The binder covers a mostly helical, highly charged surface near the start of the target sequence, an archaeal HD/PDEase domain-containing protein. Arginines, lysines and glutamates lie there among a few nonpolar side chains and a short loop.

Target: MPVTEKDIAKALPLLRRIEREHLRGLVMRVWLEAARRGGWDDLEGIPFTLLIKPAPYDLLEHTRRVAEMALAVGEKRNDVDRDLLLAGALLHDVGKLLEYRRVGGEVVLSPSGRLLRHPISGAALVLEMGGDERLAHIVATHSREGELLKSGRSPEATIVYHCDFIDFEIAKGAIQK

Starting antibody Fv: VH: QVQLQESGPGLVKPSETLSLTCTVSGFSLILYDLHWVRQAPGKGLEWLGVIYMVDDTSYNTPFTSRLTISVDTSKNQFSLKLSSVTAADTAVYYCARENYNYLPHWGQGTLVTVSS VL: EIVLTQSPDFQSVTPKEKVTITCRASQSSNGDLHWYQQKPDQSPKLLIKHNSKLHSGIPSRFSGSGSGTDFTLTINSLEAEDAATYYCQQYSNDRFTFGQGTKLEIK

Predicted complex (target, then binder):
């Protein structure tokens, strides 16, 4: 059964915190399309990374936590677009729905994932679905790809990058115990 | 364009259930929190309750035992049922759509009179 | 639970005057305060959101200010069409609260 708007709204409760309606709708559309293209009929239990085995929590929990941290950090600033930050955080790993696939009950790299890392495929999907370059920039640069930009990361992208890395590093440390 | 319109009977007998429907257009119901607010003749606005995106509800304290708010996304509708009504429930009833803790969109309101 | 108390309950005003309406919350919260105008036999209309931000299409003679527990709606150079009842509103801790209303009439 295909993933629905209700499934996305339940999985990403912070959608309601995006005040600009067109941006809230865009986040919903990108998640729906990524789920459709990746063949996902259930978003629960997708590992947030294949780099930690076993992953201590799933993609949705990671996404929610990164978005909450990003919002808290952004609330302390006056030079950050709050809606854009939150949308970028909610979308930062959406490309993993293209990068991964389920085969025989196991989640592995998809054919697309062998060619394109999720920051790239996620940003491309954001642009394809009508998002602007400021939003795509957050998604595209939230990992090491952002180290190559001459002008650096925007304030929103900087926050998402560090919050994502904090969550990843804490998860990595927990497994090594 | 966002539109909300209340409908239902304008007269309800005491002790019966008041039932109203709000029909919406111009937005996806699932992306928004949806409210009922009422106003007794000559009185102020009284918040009744909200239904959240995933069918959770929150009701104003005096109404928790009598009020049910529900949504039917296939019909673009959400509804109010208020049981065991009395004359004190005579009011104009509004449906409204929230956006980030405020209500920018309201229906026109419908008067419901509770009388024998 | 937060109670919002407006002052005054009623005011008779002259066109061109500056009018000030206050709203006091019974306790501080992280919630912003919003203002609505309601004319007779009409639905409420949003004026000010997030304490001081003018809603789209609202004339610039309306302004809002305040934080914490004390908030103000100001109408600079009142016009006859501004005769209405004004409500403040907050949403915090799953509760939606309206002030009791302030009615403005033109002399």

All structures and binding outcomes here come from computational prediction rather than experiment. Numbering runs sequentially along each chain, and residues without a heavy-chain or light-chain label belong to the target.

## Variant 1: three loops

Heavy-chain L31E+V54W accompanies light-chain Y91D. The leucine touches target Met28 and makes a backbone hydrogen bond with Arg24, the valine rests on Ala9 and Lys10, and the tyrosine grazes Arg16. Predicted affinity is much lower. No reliable pose emerges, so contacts cannot show which edit is responsible.

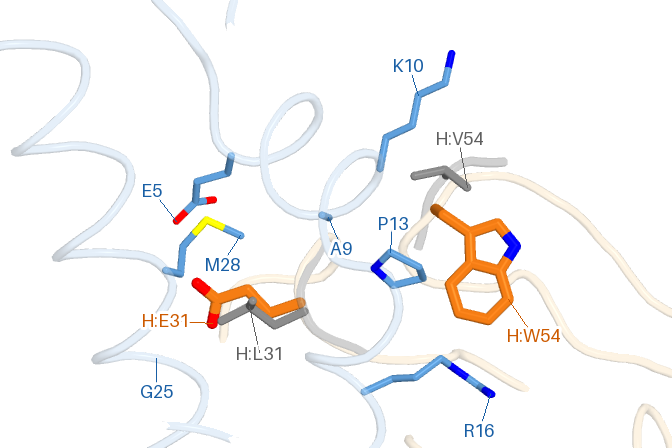
Heavy-chain L31E+V54W is overlaid on the earlier pose near Ala9, Lys10 and Met28, with old side chains gray, new ones orange and target residues blue. Only one of the repeated predictions is pictured each time, with dashes for its possible hydrogen bonds; a bond that most other predictions lack is treated as absent in the text.

## Variant 2: the light chain at the loop

Light-chain H50N replaces a histidine that hydrogen-bonds to target Glu19. This is expected to reduce affinity sharply. The binder's placement becomes uncertain, perhaps because the shorter asparagine cannot reach the glutamate.

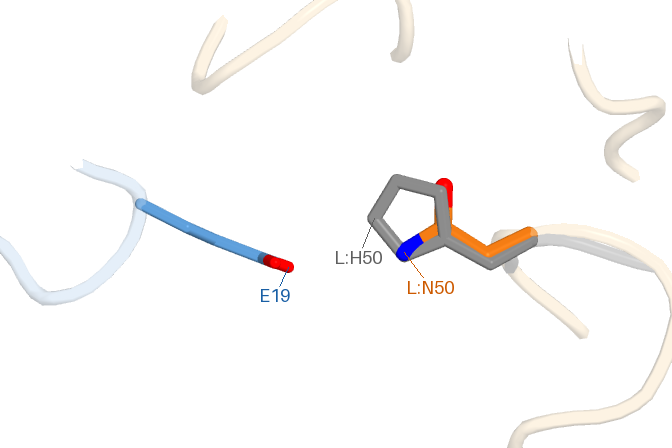
Light-chain H50N is overlaid on the earlier pose beside Glu19.

## Variant 3: one carbon

Heavy-chain I30V shortens a side chain lying against target Glu5 and Lys6. Predicted affinity is higher, and the edit is kept. The valine touches only Glu5, while heavy-chain Leu31 gains packing against Arg24 and heavy-chain Val54 leaves Ala9. A smaller residue may let the loop settle more comfortably.

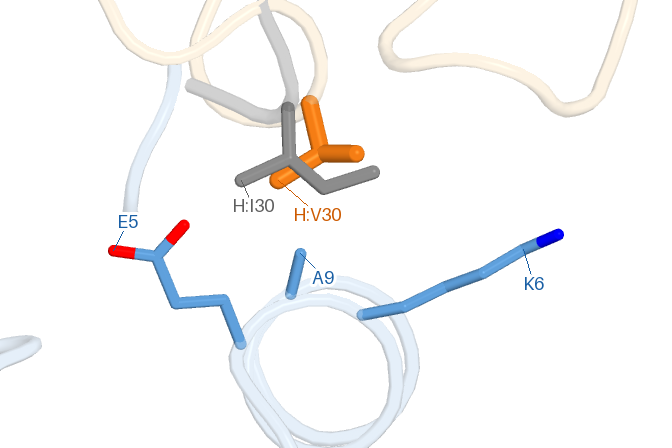
Heavy-chain I30V is shown with Glu5, Lys6 and Ala9.

## Variant 4: around Glu19

Heavy-chain N99H comes with light-chain H50R. The asparagine hydrogen-bonds to target Arg24 and the Glu19 backbone, and the original histidine also bonds to Glu19. The pair is expected to reduce affinity greatly. There is no dependable pose, but larger side chains may fit this polar network poorly.

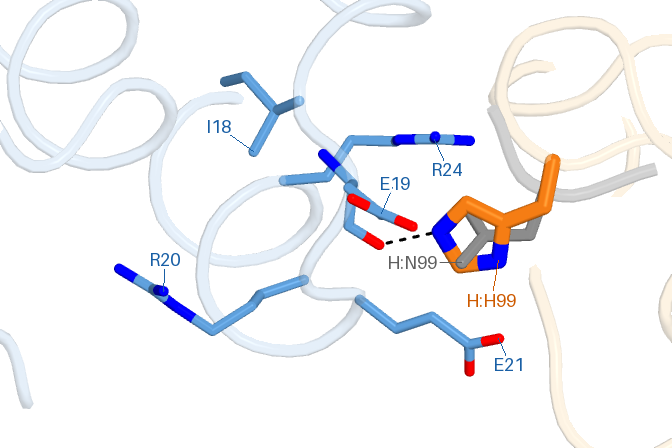
Heavy-chain N99H appears beside Glu19, Glu21 and Arg24.

## Variant 5: near Arg16

Heavy-chain Y52T removes a ring lying against target Arg16, while light-chain S92Y changes a serine with no lasting target contact. Predicted affinity rises, and both edits carry forward. Neither new residue holds the target steadily. However, heavy-chain Asn101 now hydrogen-bonds to Arg16, and heavy-chain Tyr100 trades Glu19 packing for Arg16 packing and a bond to Arg17. The benefit may come from this adjustment of CDR-H3.

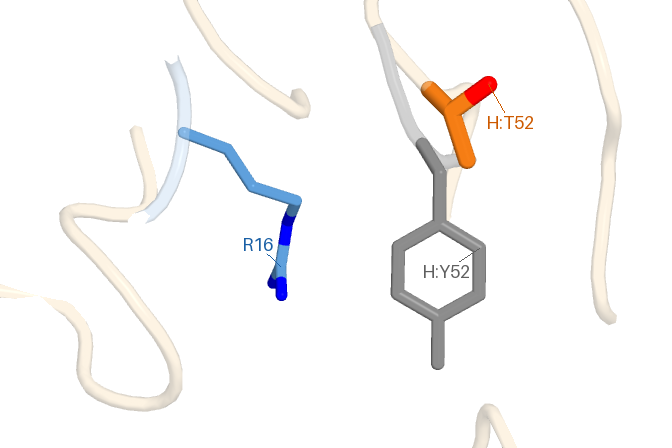
Heavy-chain Y52T is shown beside Arg16.

## Variant 6: two salt bridges and a ring

Heavy-chain Y32F+D55P+R97N changes a tyrosine resting on target Glu21 and Arg24, an aspartate paired with Lys6, and an arginine paired with Glu21. Predicted affinity falls steeply. The complex cannot be modelled with confidence, and removing two charge pairs is a plausible cause.

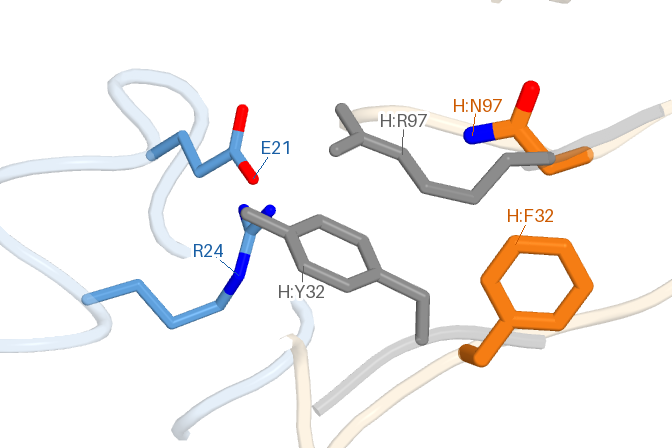
Heavy-chain Y32F+R97N appears with Glu21 and Arg24.

## Variant 7: across the heavy-chain loops

In heavy-chain L31H+M53Y+Y100D, the outgoing leucine contacts target Arg24 and Met28, the methionine Ala9, Leu15 and Arg16, and the tyrosine Arg16 and Arg17. Affinity is expected to be far lower. Disturbing three packing sites may be too much, though no trustworthy pose is available to check.

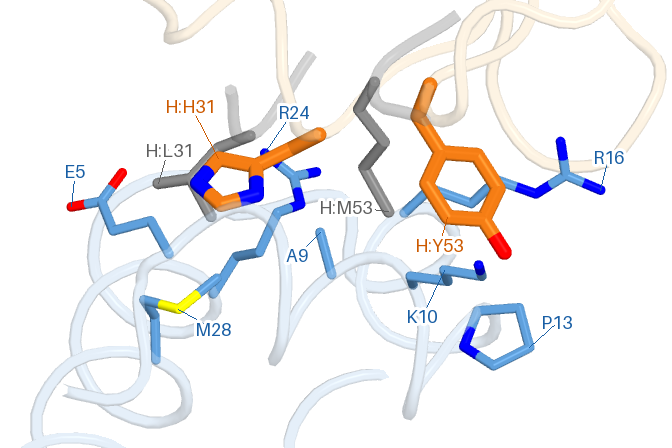
Heavy-chain L31H+M53Y is shown with Ala9, Arg16, Arg24 and Met28.

## Variant 8: outside the contact surface

Heavy-chain S58T and light-chain H55V alter residues with no persistent target contact. Together they are expected to enhance affinity, and both join the best design so far. Neither replacement engages the target, but light-chain Lys49 gains a salt bridge to Glu19, and heavy-chain Tyr102 gains packing there. The effect seems indirect.

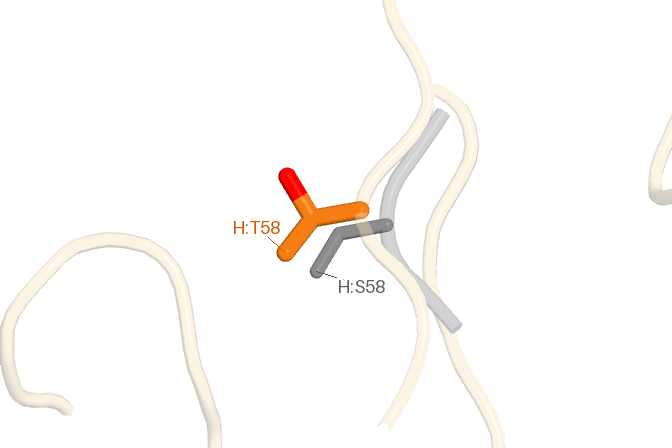
Heavy-chain S58T is shown with no target residue near enough to draw.

## Variant 9: two rings and a proline

Heavy-chain M53F+N101Y accompanies light-chain D32P. The methionine touches target Ala9, Leu15 and Arg16, the asparagine hydrogen-bonds to Arg16, and the aspartate has no steady target partner. Predicted affinity is lower. The phenylalanine adds contact with Pro13, but the new tyrosine only brushes Arg16 and Arg17, and the proline stays clear. Losing the Arg16 bond may outweigh the added packing.

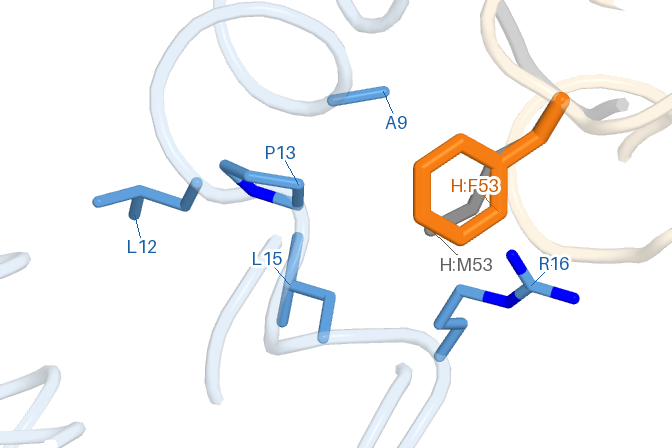
Heavy-chain M53F appears among Ala9, Pro13, Leu15 and Arg16.

## Variant 10: two tyrosines

Heavy-chain Y32V+Y102R replaces one ring lying on target Glu21 and Arg24 and another that packs against and hydrogen-bonds to Glu19. A large reduction in affinity is expected. The arginine forms a salt bridge with Glu19, but the valine hardly reaches Arg24, and heavy-chain Asn101 loses its Arg16 bond. The new charge pair apparently cannot offset these losses.

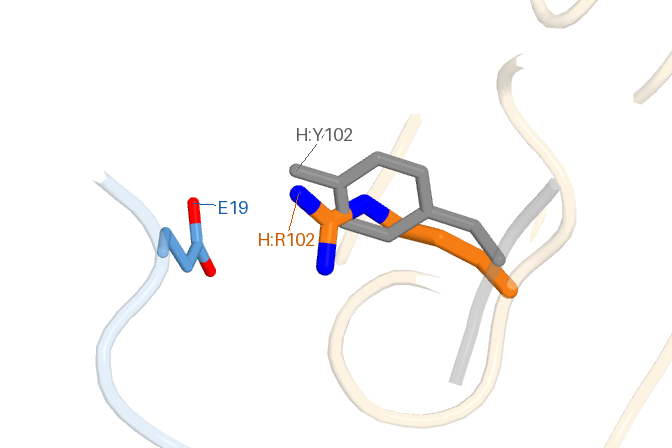
Heavy-chain Y102R is shown beside Glu19.

## Variant 11: the two rings alone

Heavy-chain M53F+N101Y again replaces the methionine on target Ala9, Leu15 and Arg16 and the asparagine bonded to Arg16. Predicted affinity is lower than for the best design so far. The phenylalanine gains Pro13 but loses Ala9, and the tyrosine again fails to replace the hydrogen bond. This pair is therefore unfavorable here even without the light-chain proline.

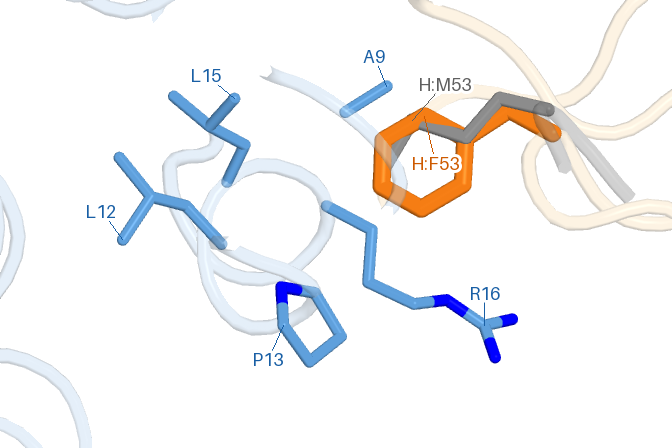
Heavy-chain M53F is drawn with Ala9, Pro13, Leu15 and Arg16.

## Variant 12: three rings

Heavy-chain T52Y+M53F+N101Y changes the same two Arg16 partners and restores tyrosine in place of a threonine with no steady target contact. This combination is expected to enhance affinity, and all three edits are kept.

The pose shifts. Heavy-chain Tyr52 hydrogen-bonds to the target Ala9 backbone and lies against Pro13 and Arg16. Heavy-chain Phe53 moves onto Lys6, Ala9 and Lys10, while heavy-chain Tyr101 packs against and bonds to Arg17. Heavy-chain Asp55 gives up its Lys6 salt bridge.

Only heavy-chain T52Y separates this from variant 11, so it makes the difference, probably by seating the other rings differently. Yet variant 5 improves while removing that same tyrosine, suggesting that its value depends on its neighbors.

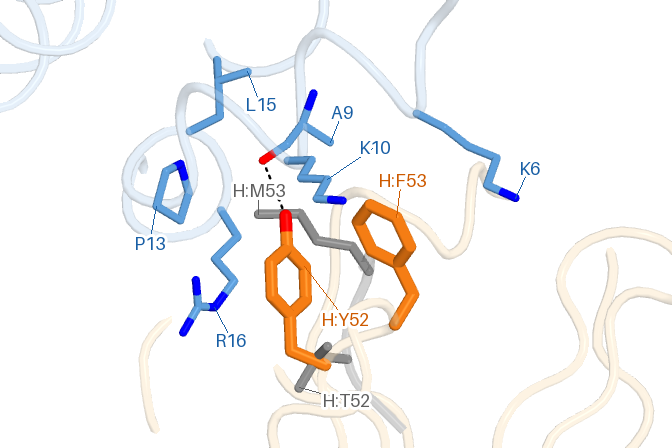
Heavy-chain T52Y+M53F appears with Lys6, Ala9, Lys10, Pro13 and Arg16.

## Variant 13: the adjacent arginines

Heavy-chain V30I+D33Y+Y101M alters a valine on target Glu5 and Ala9, an aspartate salt-bridged to Arg16 and Arg17, and a tyrosine bonded to Arg17. Predicted affinity drops sharply. No convincing pose results, possibly because the arginines lose both a countercharge and a hydrogen-bond partner.

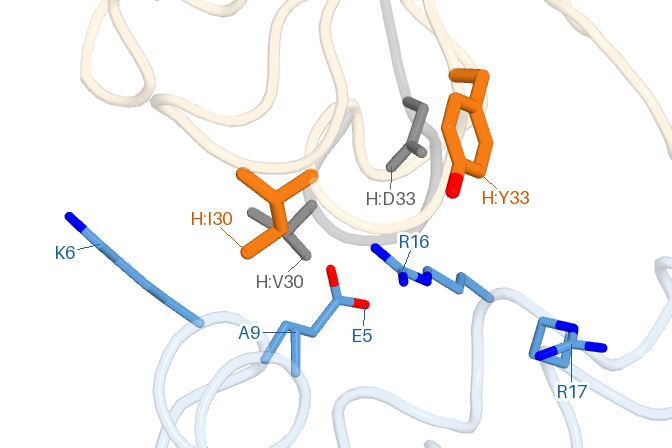
Heavy-chain V30I+D33Y is shown with Glu5, Ala9, Arg16 and Arg17.

## Variant 14: a hydroxyl, a valine and a charge

In heavy-chain Y32F+V54G+E98H, the original tyrosine now hydrogen-bonds to target Glu21, the valine touches Lys10, and the glutamate pairs with Arg17. These edits are expected to reduce affinity greatly. In a shifted pose, the phenylalanine packs against Glu21 and Arg24 without the bond, while the glycine and histidine make no stable contact. Heavy-chain Asp33 also loses Arg17, so lost charge pairing probably contributes.

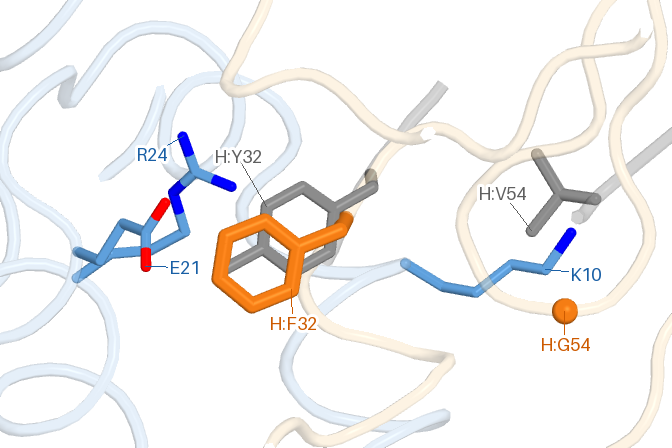
Heavy-chain Y32F+V54G appears with Lys10, Glu21 and Arg24.

## Variant 15: a single hydroxyl

Heavy-chain F53Y adds a hydroxyl to the ring lying across target Lys6, Ala9 and Lys10. Predicted affinity is lower. Of those contacts only Lys6 remains, suggesting that the alanine methyl and lysine stems suit a nonpolar ring better.

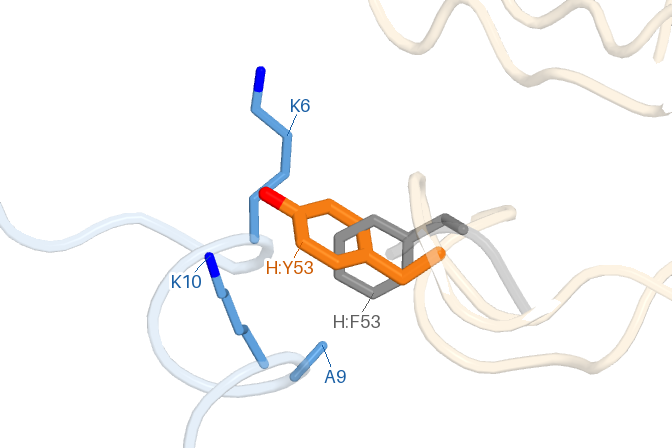
Heavy-chain F53Y is shown with Lys6, Ala9 and Lys10.

## Variant 16: tyrosines in the first two loops

Heavy-chain Y32E+Y52L replaces the ring at target Glu21 and Arg24 and the ring at Ala9, Pro13 and Arg16. Expected affinity is much lower. The glutamate finds no lasting partner, the leucine only skims Arg16, and heavy-chain Arg97 ends up near the like-charged Arg24. Lost packing and hydrogen bonds probably both matter.

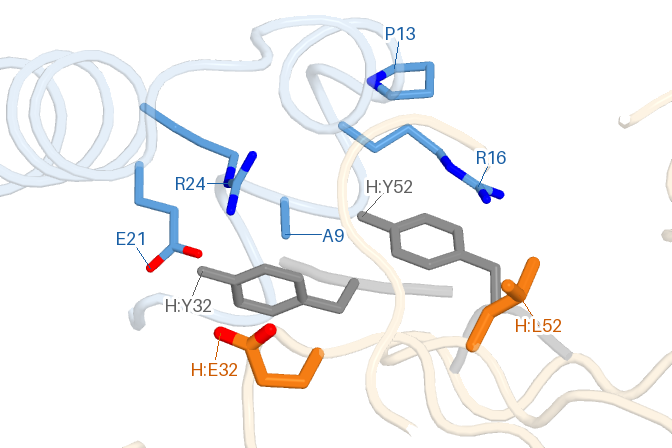
Heavy-chain Y32E+Y52L appears with Ala9, Pro13, Arg16, Glu21 and Arg24.

## What the target wants

Variant 12 is the best overall, with far higher predicted affinity than the start. It carries heavy-chain I30V+M53F+S58T+N101Y and light-chain H55V+S92Y.

Final design: VH: QVQLQESGPGLVKPSETLSLTCTVSGFSLVLYDLHWVRQAPGKGLEWLGVIYFVDDTTYNTPFTSRLTISVDTSKNQFSLKLSSVTAADTAVYYCARENYYYLPHWGQGTLVTVSS VL: EIVLTQSPDFQSVTPKEKVTITCRASQSSNGDLHWYQQKPDQSPKLLIKHNSKLVSGIPSRFSGSGSGTDFTLTINSLEAEDAATYYCQQYYNDRFTFGQGTKLEIK

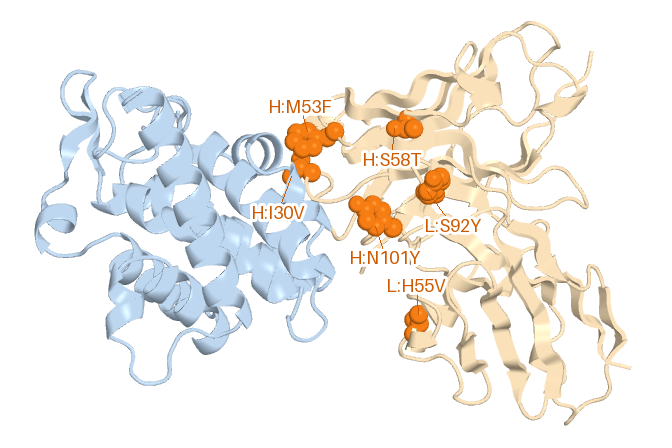
The final complex shows the target in pale blue, the binder in pale orange and side chains changed from the start as orange spheres.

The predictions favor matched charges: heavy-chain Asp33 and heavy-chain Glu98 at the target's Arg16 and Arg17 pair, heavy-chain Arg97 at Glu21, and light-chain Lys49 at Glu19. Hydrogen bonds from light-chain His50, heavy-chain Asn99 and heavy-chain Tyr102 also surround Glu19.

They favor tyrosines that both pack and hydrogen-bond at heavy-chain positions 32, 52, 100 and 101, a compact valine at heavy-chain 30, and a nonpolar phenylalanine at heavy-chain 53. The rings at heavy-chain 53 and 101, introduced as a pair, help only alongside heavy-chain Tyr52.

Single edits argue against asparagine at light-chain 50 and tyrosine at heavy-chain 53. Combined edits, which assign blame less surely, argue against replacing heavy-chain Tyr32 or removing the charged partners of target Arg16, Arg17 and Glu21.